Residue replacements in a nanobody against the Thermincola protein TherJR_2591

The target was the UPF0342 protein TherJR_2591 from Thermincola, or possibly one domain of it: MNVYDLAHNLARAIRENEYYKEFARAKKLIDGDAEAKKILTDFRNRQMEVEKARLLGQKPPADKMEALHKMQEIITANQKIKSYLEAEFKFGRLMADIQKIIGEGLDLFEKNA

The starting nanobody, numbered sequentially along its chain, was: EVQLVESGGGLVQAGGSLRLFCAASGFEFGYHVSAWLRQAPGKRREWVALIFGYFFTPYADSVKDRFTISRDNAKNTVSLQMNSLKPEDTAIYFCARERNRDHGLWGQGTQVTVSS

All structures and binding effects described here were computed, not measured.

The first trial made Phe56→Glu in the binder's CDR2 and Ala96→Val in its CDR3. Phe56 had rested against target Arg44, and Ala96 had grazed target Leu55. The model returned impaired binding, so the starting design remained the current lead. Glu56 only brushed target Arg44 and Met48, forming no salt bridge. Val96 reached target Leu55, but binder Ala35 lost its contact there. Either the missing ring or crowding around that leucine could have been responsible.

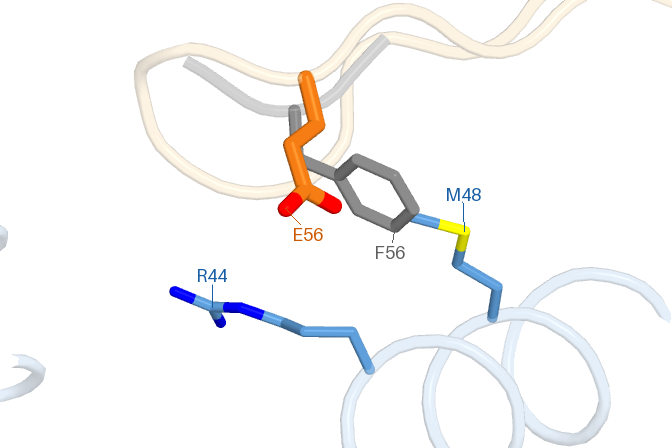
Phe56→Glu beside target Arg44 and Met48, with the old side chain gray, the new one orange and target residues blue. These views use one predicted model apiece and draw its polar contacts as dashes; only those that persist from model to model count as bonds in the text.

The second trial combined Ala35→Val in CDR1 with Phe52→Pro in CDR2. Ala35 had sat against target Leu55, and Phe52 had covered target Gln47, Met48 and Glu51. Relative to the current lead, predicted binding deteriorated sharply. The variant could not be placed reliably on the target, leaving no contacts to interpret. Proline may have distorted the backbone, or valine may have been too bulky.

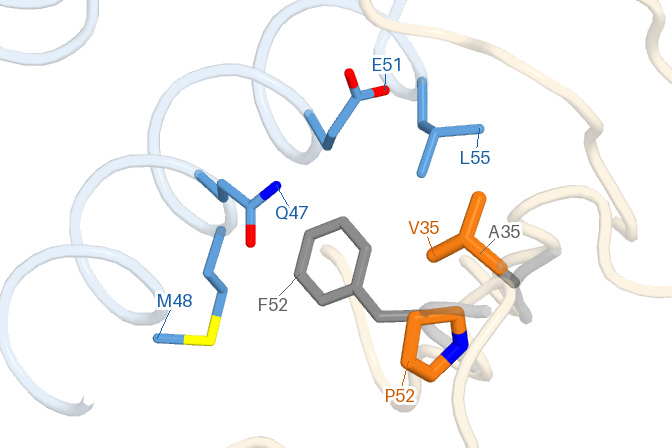
Phe52→Pro and Ala35→Val, laid onto the earlier design's pose, with target Gln47, Met48, Glu51 and Leu55.

The third trial tried Phe52→Met, again facing target Gln47, Met48 and Glu51, with Arg97→Tyr in CDR3, where the arginine had skimmed target Leu55. The bottom line was better predicted binding, and both replacements passed into the current lead. Met52 kept the ring's partners, Tyr97 remained peripheral, and binder Glu98 settled against target Arg54 and Leu55. A flexible side chain may have fitted the helix more easily, though either replacement could have supplied the gain.

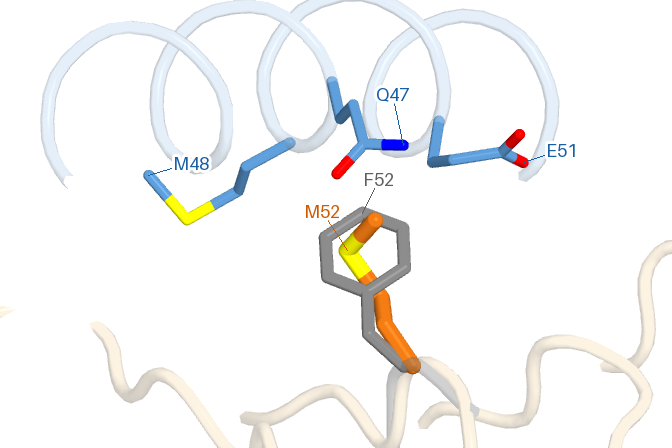
Phe52→Met with target Gln47, Met48 and Glu51.

In the fourth trial, Ala35→Ile and Ala96→Asn enlarged binder residues that both bordered target Leu55, the first closely and the second loosely. The prediction was much weaker binding. Both new side chains touched the leucine, but binder Gly104 and Trp106 lost hydrogen bonds to the backbone of target Arg54 and Leu55, respectively. The extra bulk probably displaced the end of that helix.

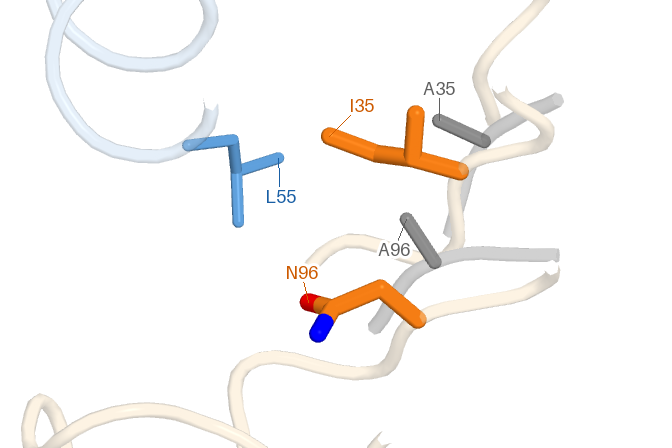
Ala35→Ile and Ala96→Asn around target Leu55.

The fifth trial paired Pro58→Leu in CDR2 with Asp102→Glu in CDR3. Pro58 had lain against target Met48, while Asp102 had no consistent partner. Modelled binding was impaired. Leu58 still met the methionine, and Glu102 only just reached target Arg54. These contacts did not explain the loss, although proline's rigidity may have helped shape the loop.

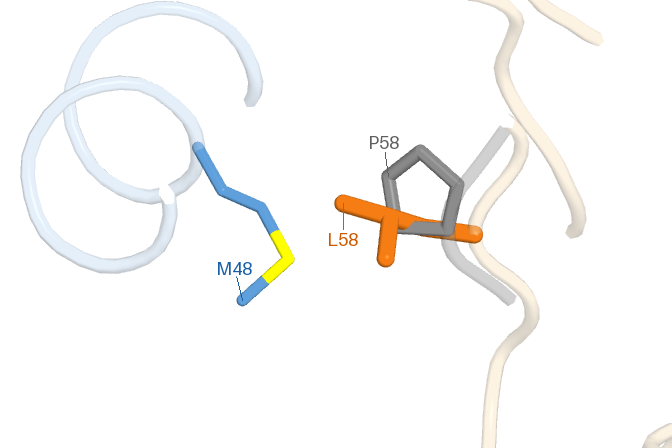
Pro58→Leu beside target Met48.

The sixth trial introduced Tyr31→Asp in CDR1 and Arg101→Asp in CDR3. In the current lead, Tyr31 had only brushed target Phe89, Arg93 and Ala96, and Arg101 had leaned on target Arg54. Computed binding stayed about the same, and neither replacement was kept. Asp31 grazed target Phe89, and Asp101 grazed target Arg54 without forming a salt bridge. Neither original side chain appeared essential.

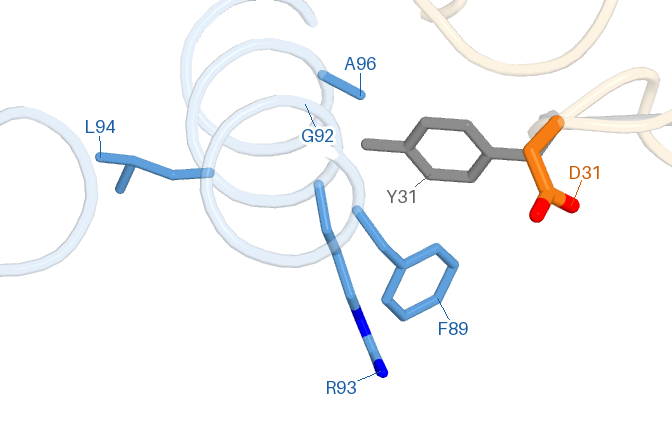
Tyr31→Asp with target Phe89, Gly92, Arg93, Leu94 and Ala96.

The seventh trial made Leu50→Phe and Tyr54→Arg, both in CDR2. Leu50 had touched target Lys52, and Tyr54 had lain over target Gly92 and Ala96. The upshot was far poorer predicted binding. Phe50 spread onto target Glu51 and Leu55, while binder Ala35 lost that leucine. The new arginine touched target Gly92 and Met95, and framework Asn73 of the binder lost its hydrogen bonds to target Gln99. Glycine and alanine leave a shallow patch on a helix, which probably suited a flat ring better than a charged chain, but Phe50 may also have hurt.

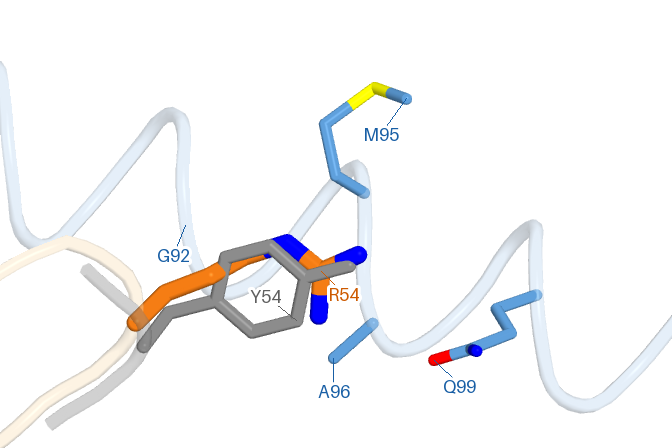
Tyr54→Arg with target Gly92, Met95, Ala96 and Gln99.

The eighth trial combined Tyr31→Gly with Met52→Leu. Tyr31 had glancing contacts with target Phe89, Arg93 and Ala96, and Met52 had spanned target Gln47, Met48 and Glu51. Predicted binding strengthened, and this variant became the current lead. Gly31 made no lasting contact, and Leu52 kept target Gln47 and Glu51 but let go of Met48. Binder Glu98 gained a salt bridge to target Arg54. With the replaced residues touching less than before, the benefit may have come from a subtle reseating of the loops.

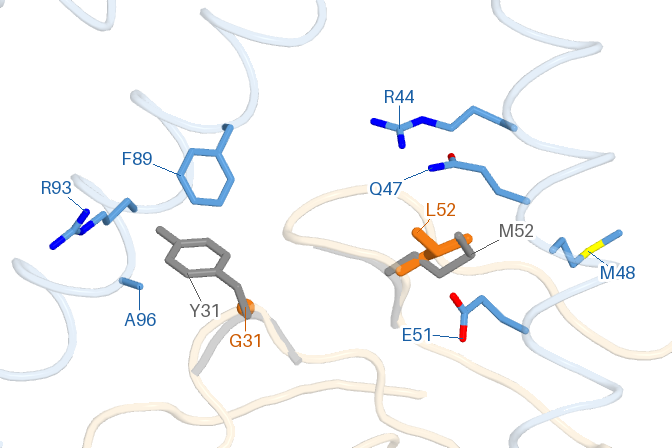
Met52→Leu and Tyr31→Gly with target Arg44, Gln47, Met48, Glu51, Phe89, Arg93 and Ala96.

The ninth trial tried Leu52→Met with Glu98→Arg in CDR3. Leu52 had touched target Gln47 and Glu51. Glu98 had formed its salt bridge to target Arg54 while sitting near the like charge of Glu51. The model showed essentially unaltered binding, so the current lead stood. Met52 recovered target Met48, although binder Trp47 lost it. Arg98 reversed the electrostatics, pairing with target Glu51 while lying close to Arg54. These exchanges may have roughly cancelled.

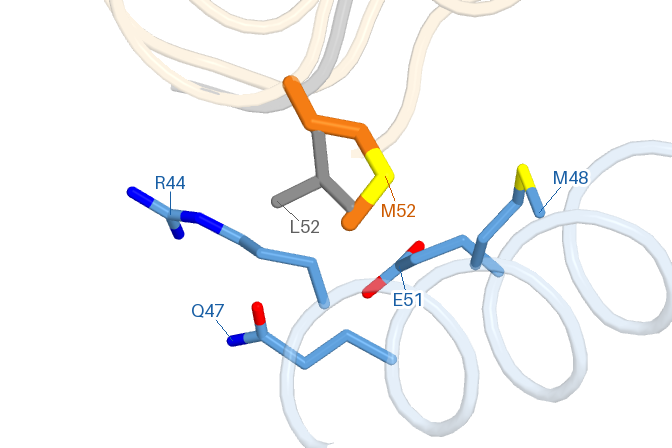
Leu52→Met with target Arg44, Gln47, Met48 and Glu51.

The tenth trial made Tyr54→His and Tyr97→Phe. Tyr54 by then covered target Phe89, Gly92, Arg93 and Ala96, whereas Tyr97 only skimmed target Leu55. Against the current lead, binding was predicted to decline. His54 hydrogen-bonded to the backbone of target Gly92 but gave up the rest of the patch, and Phe97 stayed marginal. The hydrogen bond probably did not repay the surface lost with the smaller ring.

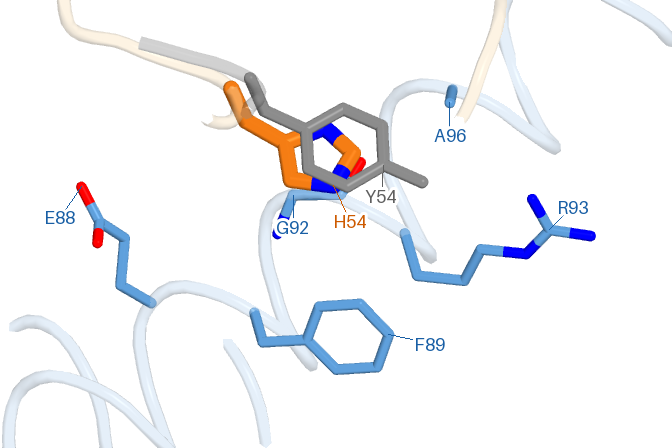
Tyr54→His with target Glu88, Phe89, Gly92, Arg93 and Ala96.

The eleventh trial paired Tyr54→Lys, over that same patch, with Gly104→Gln in CDR3, where the glycine had lightly touched target Arg54. The net result was much poorer computed binding. Lys54 retained only target Gly92. Gln104 lay against target Arg54, but binder Trp106 lost target Leu56. Removing the aromatic ring was a likely cause, although a side chain at 104 may also have disturbed CDR3.

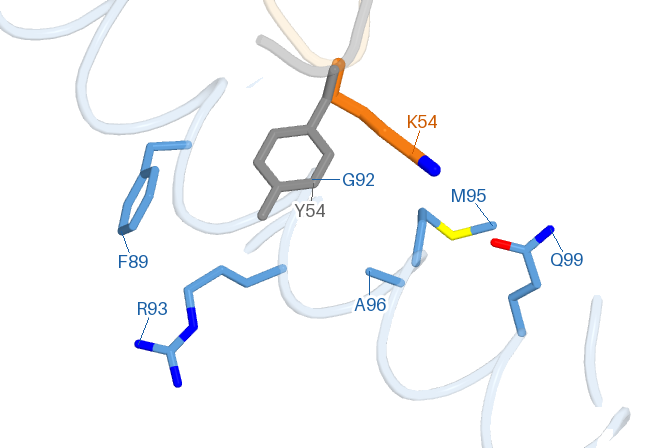
Tyr54→Lys with target Phe89, Gly92, Arg93, Met95, Ala96 and Gln99.

The twelfth trial changed CDR2 with Leu52→Arg and Phe55→His. Leu52 had met target Gln47 and Glu51, and Phe55 had rested on target Glu88, Phe91 and Gly92. Predicted binding was greatly weakened. Arg52 gained a hydrogen bond to target Gln47 and a salt bridge to Glu51, but came near the positive Arg44. His55 hydrogen-bonded to target Glu88 and lost Phe91 and Gly92, while binder Tyr54 shifted off target Phe89 and Arg93. The new polar bonds apparently could not make up for the disrupted nonpolar contacts.

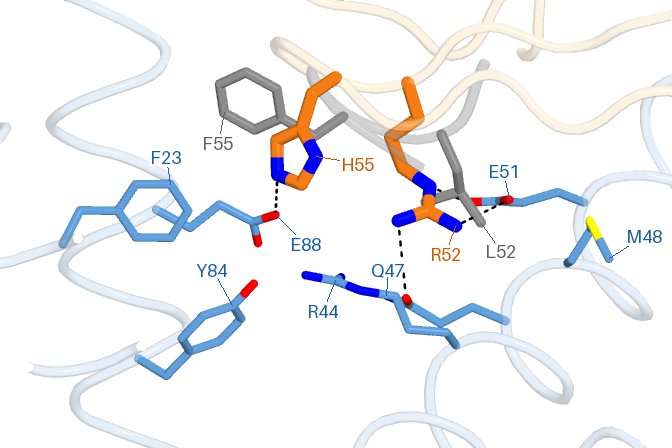
Leu52→Arg and Phe55→His with target Phe23, Arg44, Gln47, Met48, Glu51, Tyr84 and Glu88.

The thirteenth trial combined Gly30→Glu in CDR1 with Glu98→Arg. Gly30 had no regular partner, and Glu98 still lay between target Glu51 and Arg54. The model gave improved binding, and both replacements entered the current lead. Glu30 formed a salt bridge to target Lys100, despite the nearby target Asp97, and Arg98 again paired with target Glu51. Since Arg98 had brought no net gain alongside Met52, the new bridge to Lys100 was a plausible source of the improvement, though it was not tested alone.

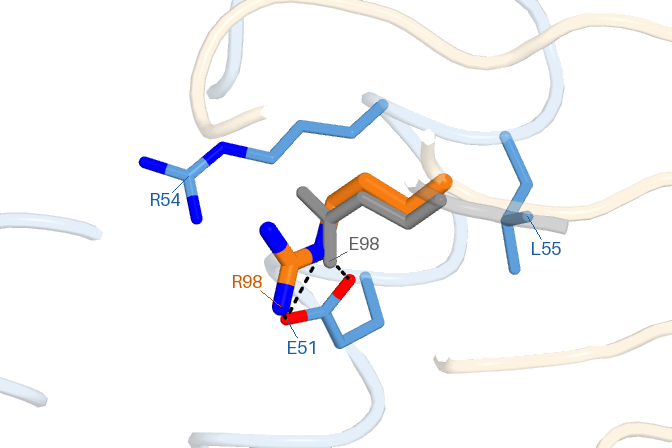
Glu98→Arg with target Glu51, Arg54 and Leu55.

The fourteenth trial made Glu30→Gly and Tyr97→Arg, returning both to their starting residues. Glu30 had been paired with target Lys100, and Tyr97 had grazed target Leu55. Binding deteriorated in the prediction. Gly30 lost the salt bridge, while Arg97 touched the leucine as lightly as tyrosine had. This supported a role for Glu30, without excluding an indirect contribution from Tyr97.

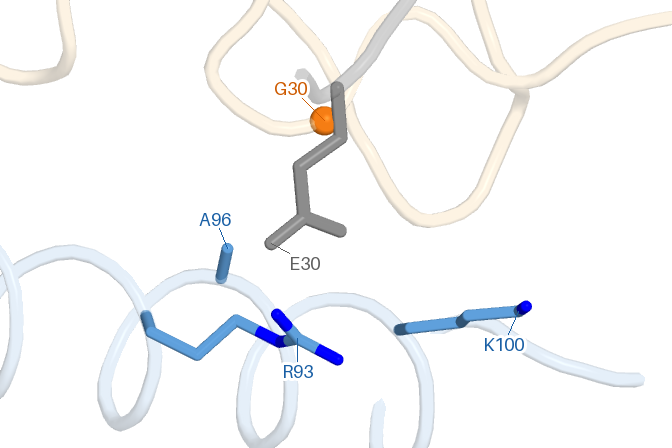
Glu30→Gly with target Arg93, Ala96 and Lys100.

The fifteenth trial tried Ala35→Phe and Phe56→Leu, at residues that had contacted target Leu55 and Arg44, respectively. It came down to far poorer predicted binding. No trustworthy arrangement of the complex emerged. A ring at 35 probably left too little room for target Leu55, though the loss of the ring at 56 could have contributed.

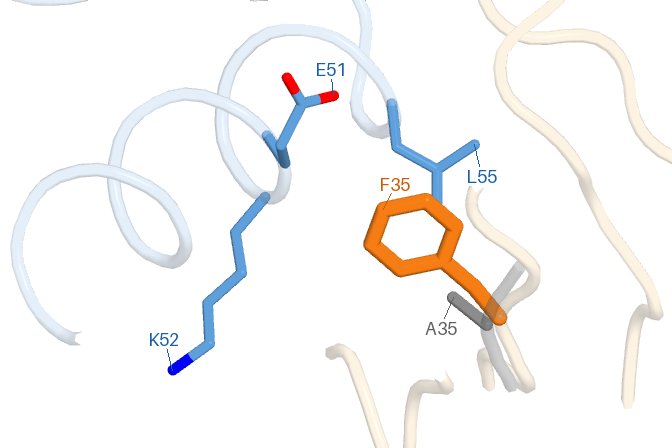
Ala35→Phe with target Glu51, Lys52 and Leu55.

The sixteenth trial paired Pro58→Tyr with Arg98→Lys. Pro58 had touched target Met48, and Arg98 had lain against target Glu51 and Arg54, forming a salt bridge with the former. The computed verdict was weaker binding. Both new residues kept those interactions, so the contacts offered no clear explanation. As with Leu58 earlier, losing proline's constraint on the backbone was one possibility.

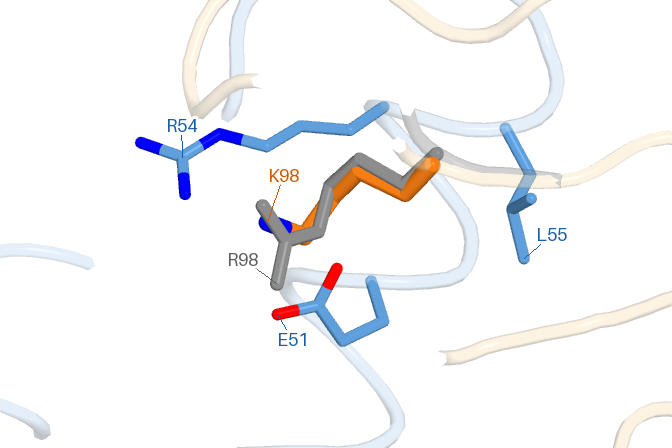
Arg98→Lys with target Glu51, Arg54 and Leu55.

The seventeenth trial made Ala96→Arg and Tyr97→Leu, at CDR3 neighbors that had both only brushed target Leu55. The model indicated impaired binding. Arg96 pressed against the leucine, Leu97 had no persistent contact, and binder Arg101 and Gly104 lost their backbone hydrogen bonds to target Arg54. As with valine and asparagine at 96, closer contact with target Leu55 seemed to come at the expense of the surrounding fit.

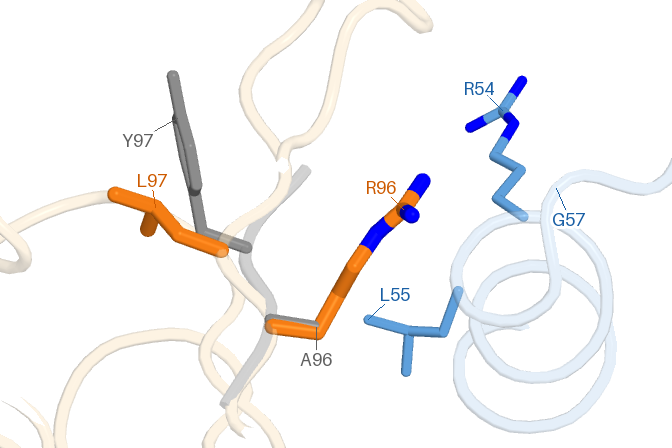
Ala96→Arg and Tyr97→Leu with target Arg54, Leu55 and Gly57.

The eighteenth trial combined Ala35→Thr with Leu52→Phe. Ala35 had sat against target Leu55, and Leu52, in this lead, against target Gln47. Relative to the current lead, predicted binding fell steeply. Thr35 kept the leucine and Phe52 added target Glu51, while binder Arg101 came near the like charge of target Arg54. These changes hardly accounted for so large a drop. Still, every variant with a larger residue at 35 had fared very badly, suggesting a tight space there.

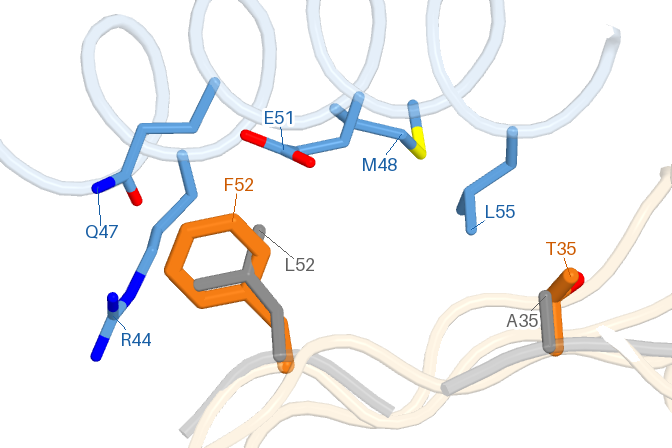
Leu52→Phe and Ala35→Thr with target Arg44, Gln47, Met48, Glu51 and Leu55.

The nineteenth trial made Leu52→Met and Tyr54→Lys. Leu52 had touched target Gln47, and Tyr54 had covered target Phe89, Gly92, Arg93 and Ala96. The bottom line was much poorer modelled binding. Met52 extended to target Met48 and Glu51. Lys54 hydrogen-bonded to target Gln99 but kept only Gly92 of the original patch, and binder Asn73 lost its backbone hydrogen bond to that glutamine. Because Met52 had been tolerated before, losing the tyrosine was the likelier cause.

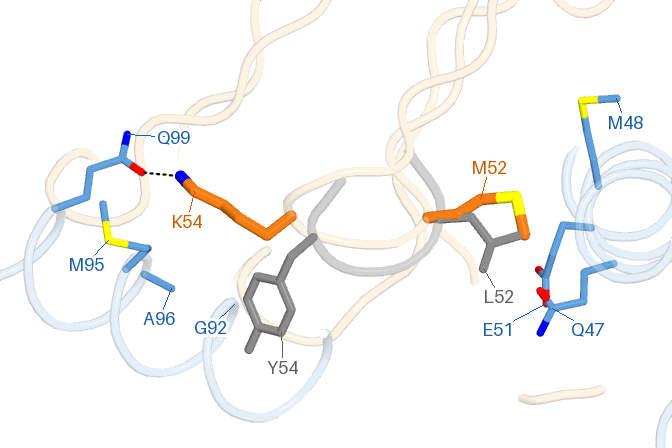
Tyr54→Lys and Leu52→Met with target Gln47, Met48, Glu51, Gly92, Met95, Ala96 and Gln99.

The best design overall was the one from the thirteenth trial, carrying Gly30→Glu, Tyr31→Gly, Phe52→Leu, Arg97→Tyr and Glu98→Arg. It was predicted to bind far better than the starting nanobody, with a confidently modelled interface.

Its sequence was: EVQLVESGGGLVQAGGSLRLFCAASGFEFEGHVSAWLRQAPGKRREWVALILGYFFTPYADSVKDRFTISRDNAKNTVSLQMNSLKPEDTAIYFCAYRRNRDHGLWGQGTQVTVSS

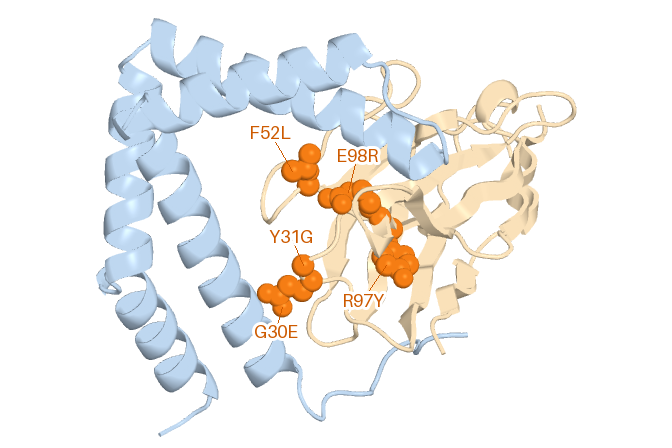
The whole final complex, with the target pale blue, the binder pale orange and the side chains that differ from the start as orange spheres.

Replacements always came in pairs, so the preferences of single positions remain inferences. On the target helix running from Glu88 to Gly103, the predictions favored aromatic rings at binder 54 and 55, with tyrosine over target Gly92 and Ala96 and phenylalanine against target Phe91. Farther along, they favored acidic residues at binder 28 and 30 for target Lys100, and retention of the hydrogen bonds from binder Asn73 to target Gln99.

On the helix running from target Arg44 to Leu56, the predictions favored binder Phe56 against target Arg44, Pro58 against Met48, and a medium-sized nonpolar residue at 52, leucine or methionine, beside Gln47. Binder Arg98 paired with target Glu51, although glutamate was also workable there. Target Leu55 was best accommodated by alanines at binder 35 and 96, with binder Leu37, Arg45 and Trp106 around target Leu56 and the CDR3 backbone hydrogen-bonded to target Arg54. Binder 31 needed no large side chain. The predictions argued against adding bulk around target Leu55, replacing binder Pro58, or trading the CDR2 rings for polar or charged side chains, even when that bought a new hydrogen bond.